Student: The target is an acylphosphatase from Alphaproteobacteria: MFKINIYGKVQGVSYRAWFKKTAELMDIRGCVYNNDDGSVEALVNCNKEELIKLIGLCHQGSKLSEVNRVEYYLLSDIPLIKNQKGFIIKY

The starting design is an 88-residue minibinder: GLSEEERREARRAKQRRVTVPKNIKSFEVFKKAYLGEISLADFAKEVSKASKEDLEFLARLALFFMDPESPKALEAYRAVRKAKKKLQ

This is the structural model for those sequences.
């Protein structure tokens, strides 16, 4: 399970909707939400092959977004999404 | 398999964040090698052209994706280490 942080012009530009659609197409479970610092954060339950593909796509993003950097790391103990069906936007 | 030092470095790297910069060329080269879309020989050619900063990024990236049961990231890491030695 992984956390992804996306920085840039990524709030107010349909980035979360794009991320949800992309994750659903890849059959990845998890959630995505806006952080108070202007970044977008996602929690994803996927393998490393799925992760590296998703990170590559995060730099494309939604049509109006401008991604400056993407950060990611392993999460060892976050049960919040283990029973979740599909991929959701958290508000 | 992995050496003991390689195992320690991989464990440390997995506990740290990895940043992909806006210029994602190095990330894409590693991604293609990891997914088998390019050969390790082609990866090594691209790595031999990389700057010191890109080699440091590629090393952290390979360590993050390193799996004892998958040789792809290990072989990429070793190619990056070889290229880093040539710059010293």
């Amino acid at each position: 399970m992984f956390k992804i942080n996306i920085y840039g012009k990524v709030q107010g530009v349909s980035y979360r909707a794009w991320f949800k659609k992309t994750a659903e197409l890849m059959d990845i479970r998890g959630c995505v939400y806006n952080n108070d610092d202007g970044s977008v954060e996602a929690l994803v339950n996927c393998n490393k092959e799925e992760l590296i593909k998703l990170i590559g796509l995060c730099h494309q993003g939604s049509k109006l977004s401008e991604v400056n950097r993407v950060e990611y790391y392993l999460l060892s103990d976050i049960p919040l999404i283990k029973n979740q069906k599909g991929f959701i936007i958290k508000y | 398999g992995l050496s003991e030092e390689e195992r320690r470095e991989a464990r440390r790297a997995k506990q740290r964040r990895v940043t992909v910069p806006k210029n994602i060329k190095s990330f894409e080269v590693f991604k293609k090698a990891y997914l088998g879309e390019i050969s390790l020989a082609d990866f090594a050619k691209e790595v031999s052209k990389a700057s010191k900063e890109d080699l440091e990024f590629l090393a952290r990236l390979a360590l993050f994706f390193m799996d004892p049961e998958s040789p792809k990231a290990l072989e990429a890491y070793r190619a990056v280490r070889k290229a880093k030695k040539k710059l010293q």

Where do they meet?

Tutor: The binder's first strand pairs with the target's edge strand around Val70 and Tyr72. Its second and fourth helices cover the neighboring target helix, from Lys48 to His59. Every structure and binding outcome here is computed rather than measured. Each trial edits the template, the best design so far.

Student: What happens to binding with the binder edits p.Leu35Lys and p.Phe65Leu?

Tutor: It is predicted to fall. In the second helix, Leu35 lies against target Glu49, Ile52 and Lys53, whereas lysine finds no lasting partner. In the fourth, Leu65 keeps target Lys48 and Ile52 but loses Leu51 and Tyr72. Either loss of packing could matter.

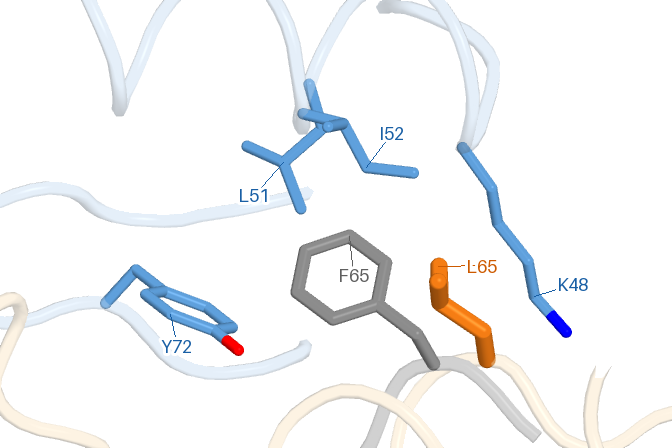
Binder p.Phe65Leu by target Lys48, Leu51, Ile52 and Tyr72, with the old side chain gray, the new orange and the target blue. Each close-up shows one of several predicted models, with close polar atoms joined by dashes; the text goes by what most predictions agree on, which may be fewer bonds.

Student: Do p.Glu28Arg, p.Tyr34Glu, p.Phe65Tyr and p.Asp67Glu leave binding unchanged?

Tutor: No, predicted binding drops sharply, and no reliable pose emerges. Binder positions 28 and 67 only graze the target, but Tyr34 covers target Lys48, Glu49 and Ile52. Glutamate there might clash with Glu49's charge, though four edits share the blame.

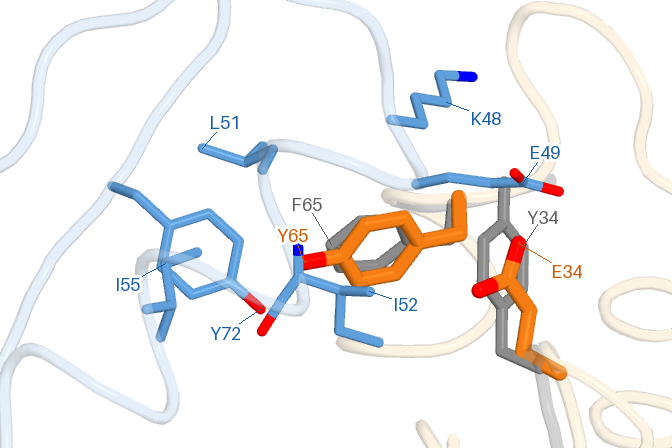
Binder p.Phe65Tyr and p.Tyr34Glu, overlaid on the earlier pose, near target Lys48, Glu49 and Ile52.

Student: Does p.Phe64Gln give better affinity than the template has?

Tutor: No, about equal predicted affinity. The fourth-helix ring touches target Phe2, Tyr72 and Tyr73. Glutamine keeps only Tyr72 but hydrogen-bonds to it, perhaps compensating. The template stays.

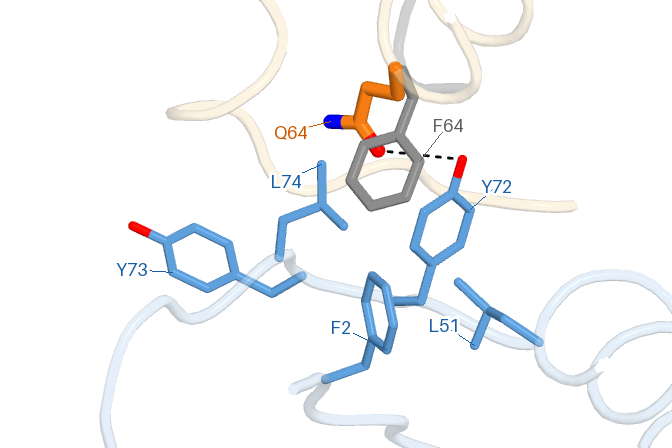
Binder p.Phe64Gln beside target Phe2, Tyr72 and Tyr73.

Student: What happens with p.Phe64Leu and p.Met66Arg?

Tutor: Binding likely goes down. Leu64 also gives up target Phe2 and Tyr73, and its side chain cannot hydrogen-bond, although its backbone reaches target Lys48. Arg66 keeps the loop's backbone bond to Lys48 but may bring unwelcome positive charge.

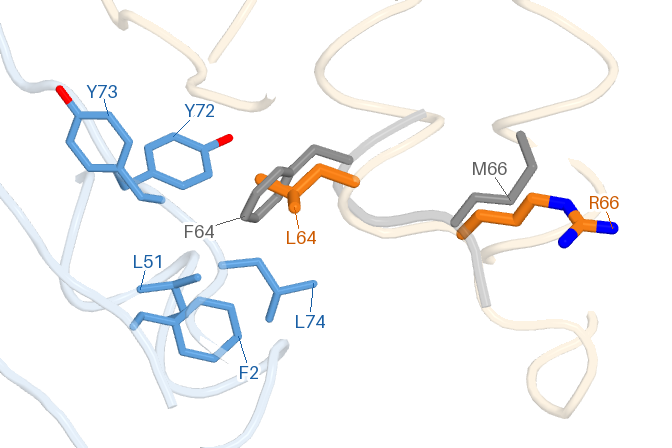
Binder p.Phe64Leu and p.Met66Arg, with target Phe2, Tyr72 and Tyr73.

Student: Do p.Leu35Glu and p.Phe65Trp leave binding unchanged?

Tutor: No, modelled binding falls steeply, leaving the pose uncertain. Both original residues touch target Ile52. Glutamate may suit that greasy surface poorly, and tryptophan may crowd it.

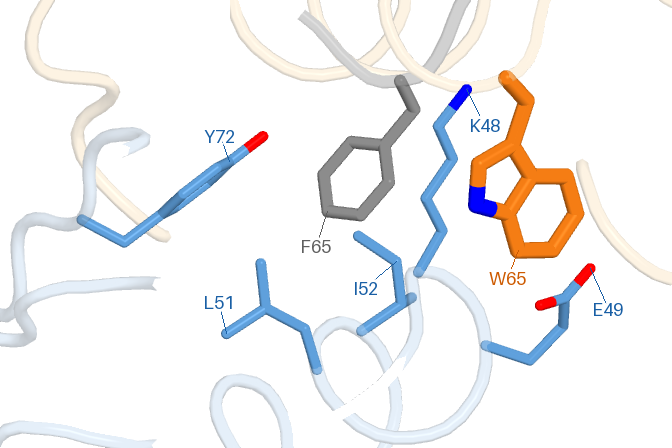
Binder p.Phe65Trp near target Lys48, Leu51, Ile52 and Tyr72.

Student: Do p.Phe27Arg and p.Phe64Tyr improve affinity?

Tutor: No, predicted affinity is far poorer, with no dependable pose. Phe27, in the second helix, covers target Ile52, Ile55 and Gly56, where burying a charge would be costly. The added hydroxyl at binder position 64 cannot be judged separately.

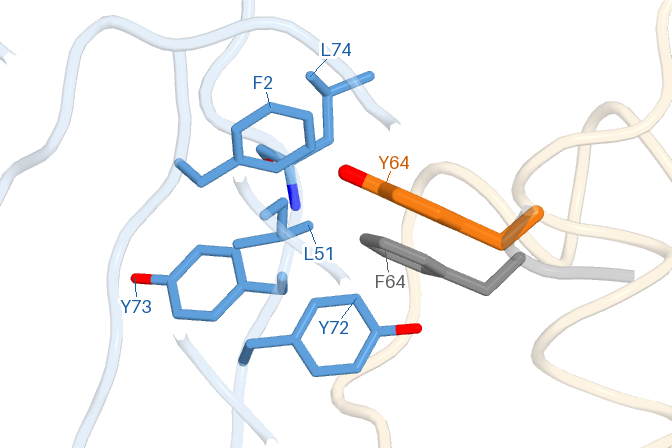
Binder p.Phe64Tyr near target Phe2, Tyr72 and Tyr73.

Student: What does p.Phe65Met do to binding?

Tutor: It likely stays put, and the template stands. Methionine holds target Lys48 and Ile52 while releasing Leu51 and Tyr72, and binder Phe64 picks up target Leu74. The ring at 65 seems dispensable, which casts suspicion on p.Leu35Lys in the first trial.

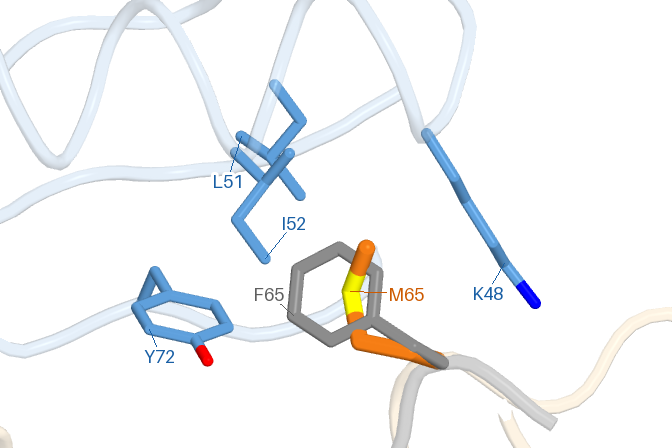
Binder p.Phe65Met among target Lys48, Leu51, Ile52 and Tyr72.

Student: Do p.Val18Ile and p.Ser70Lys leave binding unchanged?

Tutor: No, predicted binding rises, making this the template. Ile18 keeps valine's strand pairing and packing with target Tyr72, while binder loop position 70 has no steady contact before or after. Elsewhere, binder Val20 and Pro21 gain backbone bonds to target His59, and binder Lys22 a salt bridge to target Glu66. The edited residues' own contacts don't explain the gain.

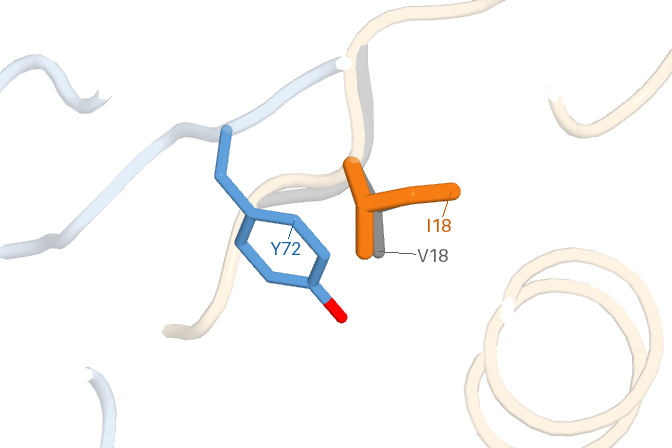
Binder p.Val18Ile against target Tyr72.

Student: Does p.Lys31Ala give better affinity?

Tutor: Yes, better predicted affinity, so it is carried forward. Both side chains touch target Ile52 from the second helix. Binder Val20 and Phe65 now reach target Ile55, and Arg16 pairs with target Leu74's backbone, though some contacts with target Glu71 go. Trimming a long, charged residue may let the surfaces settle together.

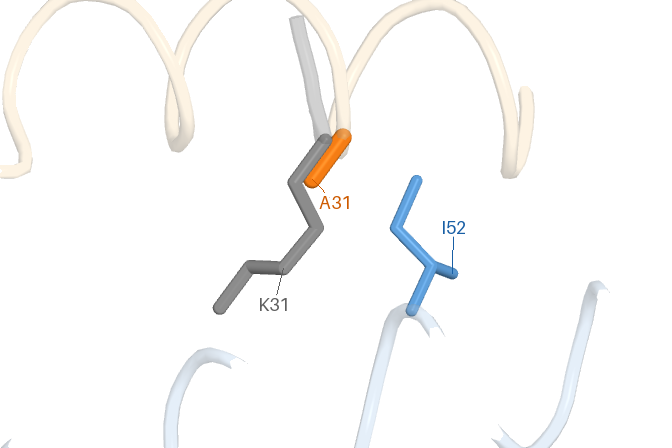
Binder p.Lys31Ala beside target Ile52.

Student: What happens with p.Leu2Pro, p.Arg16Gln, p.Thr19Val and p.Phe65Gln?

Tutor: Binding likely goes up, and all four enter the template. Gln65 trades much of the ring's packing for a hydrogen bond to target Lys48's backbone, still touching Ile52. Val19, well suited to a strand, retains threonine's contacts with target Arg69 and Glu71. Gln16 loses the bond to target Leu74, position 2 stays off the interface, and binder Arg17 gains a hydrogen bond to target Asn5. No single edit can be credited.

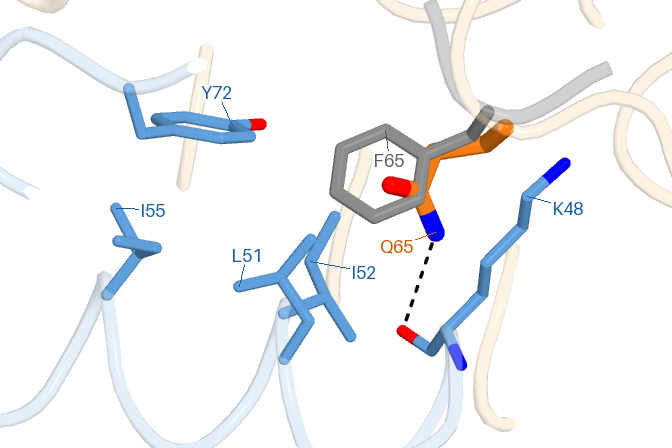
Binder p.Phe65Gln near target Lys48, Ile52 and Ile55.

Student: Do p.Phe27Met and p.Leu35Asp leave binding unchanged?

Tutor: No, computed binding drops sharply. Met27 still covers target Ile52 and Ile55, adding Gly56. Asp35 forms a salt bridge with target Lys53, but loses leucine's packing and sits near negative Glu49. A salt bridge may be poor payment for uncovering Ile52.

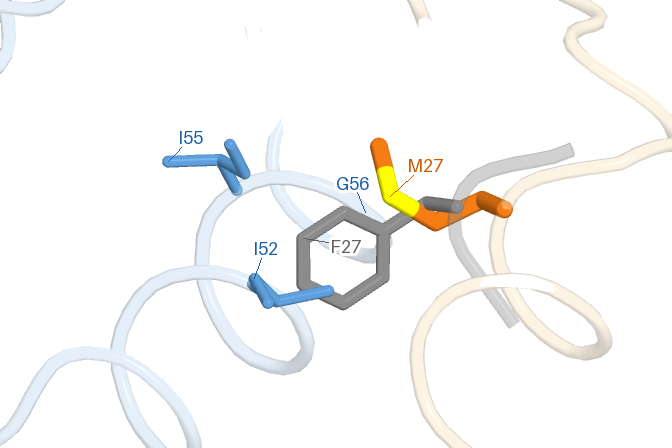
Binder p.Phe27Met by target Ile52, Ile55 and Gly56, with the old binder overlaid on the new pose.

Student: Do p.Lys14Glu, p.Ile18Val, p.Pro21Val and p.Lys22Leu improve affinity?

Tutor: No, predicted affinity is much poorer. In the first helix, Glu14 turns repulsion from target Lys48 into a salt bridge, and Val18 stays paired with target Tyr72. But Val21 and Leu22 lose backbone bonds to target His59 and Asn68, respectively. Loosening this loop plausibly outweighs the better charge match.

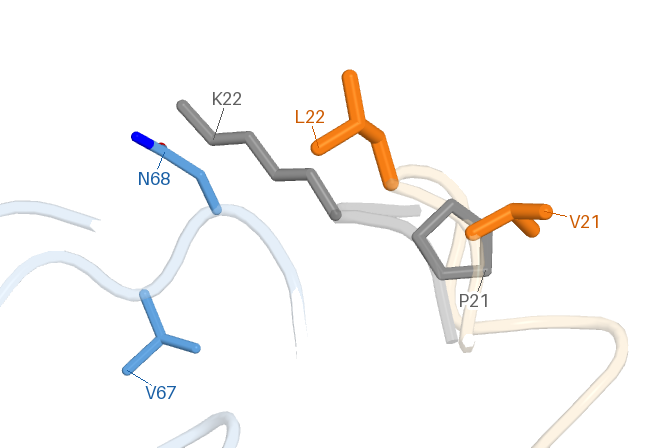
Binder p.Lys22Leu and p.Pro21Val near target Val67 and Asn68.

Student: What happens with p.Ile18Trp, p.Lys22Leu, p.Ile24Thr and p.Gln65Tyr?

Tutor: Binding likely falls a long way. Trp18 loses strand pairing with target Tyr72, Leu22 again drops the bond to target Asn68, and Thr24 only brushes target His59, where isoleucine packs. Tyr65 swaps its hydrogen bond for packing on target Lys48 and Tyr72, apparently too little to compensate.

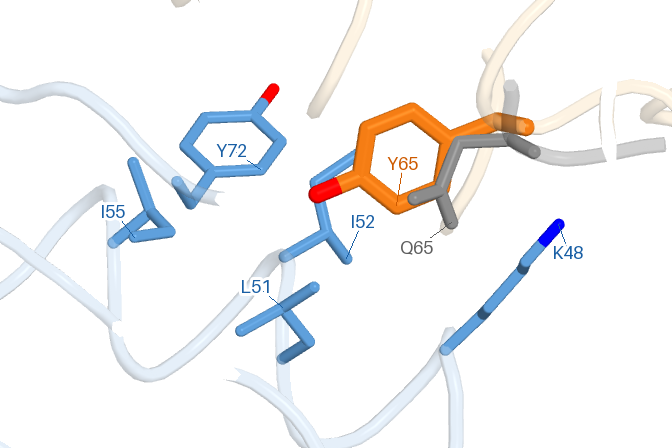
Binder p.Gln65Tyr by target Lys48, Ile52 and Tyr72.

Student: Do p.Val19Arg, p.Ala31Leu, p.Phe64Pro and p.Gln65Asp leave binding unchanged?

Tutor: No, predicted binding declines steeply, with no trustworthy pose. Proline removes the ring against target Phe2 and Tyr72 and could distort the helix. Arg19 might repel target Arg69, Leu31 might crowd target Ile52, and Asp65 lacks the amide to donate to target Lys48's backbone.

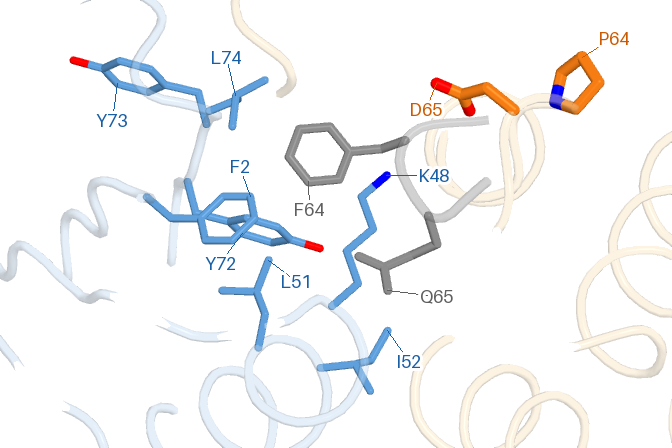
Binder p.Phe64Pro and p.Gln65Asp, overlaid on the earlier pose, near target Phe2, Lys48 and Tyr72.

Student: Do p.Lys14Pro, p.Val20Ser, p.Pro21Gln and p.Lys70Ile give better affinity?

Tutor: No, far poorer predicted affinity, and the pose is unresolved. Serine shrinks the side chain that meets target His59 and Tyr72, and Ile70 cannot keep the salt bridge that the template's Lys70 now makes with target Glu49. Adding one proline and removing another could also disturb the backbone.

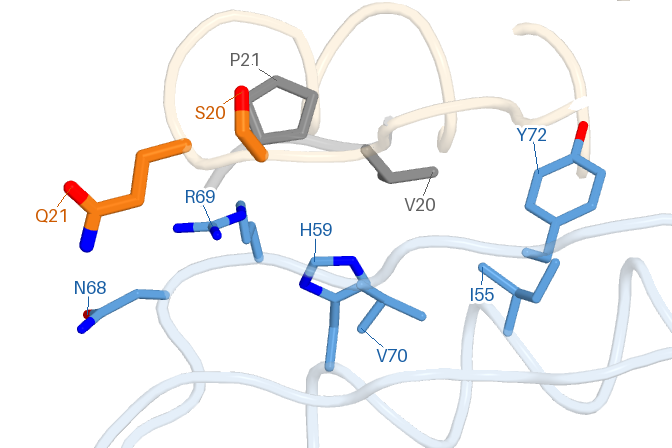
Binder p.Val20Ser and p.Pro21Gln near target His59, Val70 and Tyr72.

Student: What does p.Arg17Lys do to binding?

Tutor: It likely changes little, so arginine stays. Just before the strand, lysine keeps the salt bridge to target Glu71 and the packing on Tyr73. The lost hydrogen bond to target Asn5 seems minor.

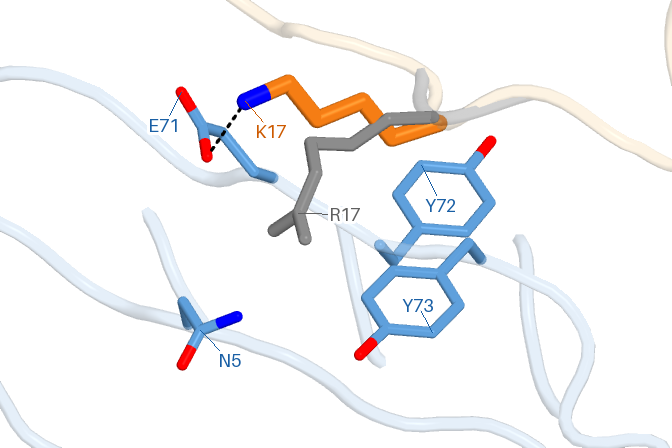
Binder p.Arg17Lys by target Asn5, Glu71 and Tyr73.

Student: Do p.Arg17His and p.Ile18Phe leave binding unchanged?

Tutor: No, modelled binding plunges, and no clear pose remains. Histidine, shorter and mostly neutral, probably cannot sustain the salt bridge to target Glu71. Phenylalanine may disrupt pairing with target Tyr72, as seen in the Trp18 variant.

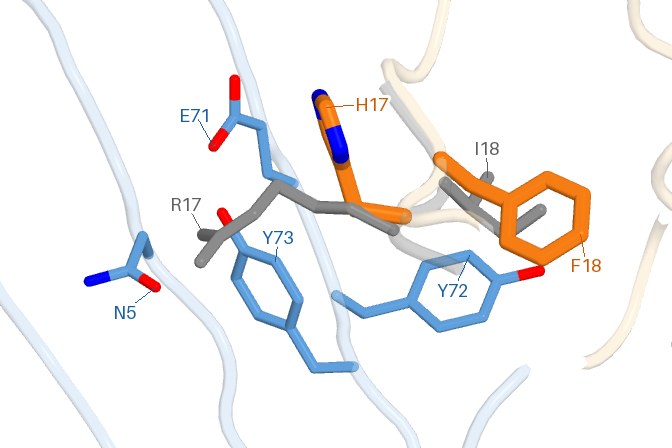
Binder p.Arg17His and p.Ile18Phe near target Glu71, Tyr72 and Tyr73.

Student: Do p.Lys14Arg and p.Val20Ile improve affinity?

Tutor: No, predicted affinity is about equal, so neither is kept. Ile20 adds packing on target Ile55 and Val70, and Arg14 reaches target Leu74 while staying near positive Lys48. Binder Pro21 and Lys22 lose their backbone bonds, perhaps cancelling those gains.

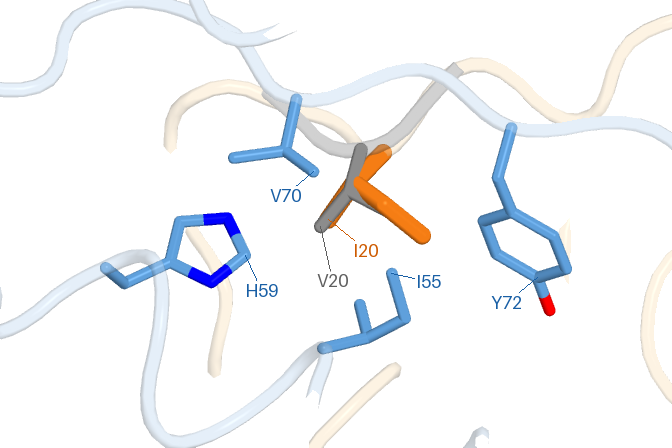
Binder p.Val20Ile among target Ile55, His59, Val70 and Tyr72.

Student: Which design is best overall?

Tutor: The one combining p.Leu2Pro, p.Arg16Gln, p.Val18Ile, p.Thr19Val, p.Lys31Ala, p.Phe65Gln and p.Ser70Lys. It is predicted to bind far better than the start, with a confidently modelled interface: GPSEEERREARRAKQQRIVVPKNIKSFEVFAKAYLGEISLADFAKEVSKASKEDLEFLARLALFQMDPEKPKALEAYRAVRKAKKKLQ

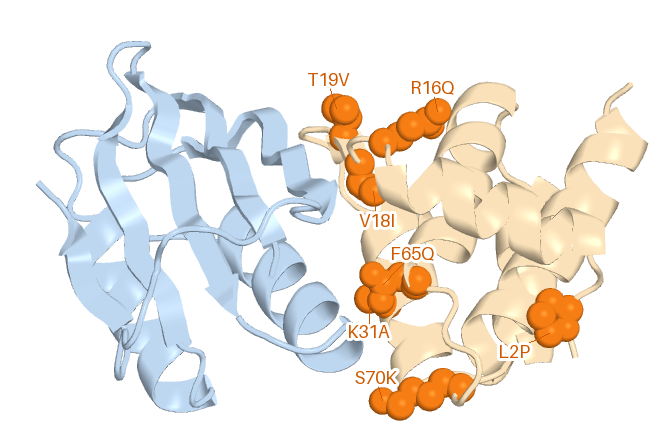
The final complex, target pale blue and binder pale orange, with side chains that differ from the start as orange spheres.

Student: What does this target want from a binder?

Tutor: The predictions favor branched hydrophobic residues at binder positions 18 to 20, paired with the target strand at Val70 and Tyr72. They also favor a long positive side chain at 17 for target Glu71, and keeping Pro21, Lys22 and Ile24 against target His59 and Asn68.

Target Ile52 is best covered by binder Phe27, Phe30, Tyr34 and Leu35, with a small residue at 31. Binder position 64 accepts phenylalanine or glutamine, and 65 accepts those or methionine.

Avoid charges at binder positions 27, 34 and 35, aromatics at 18, and tyrosine or tryptophan at 65. These cautions are inferences, since each such edit comes bundled with others.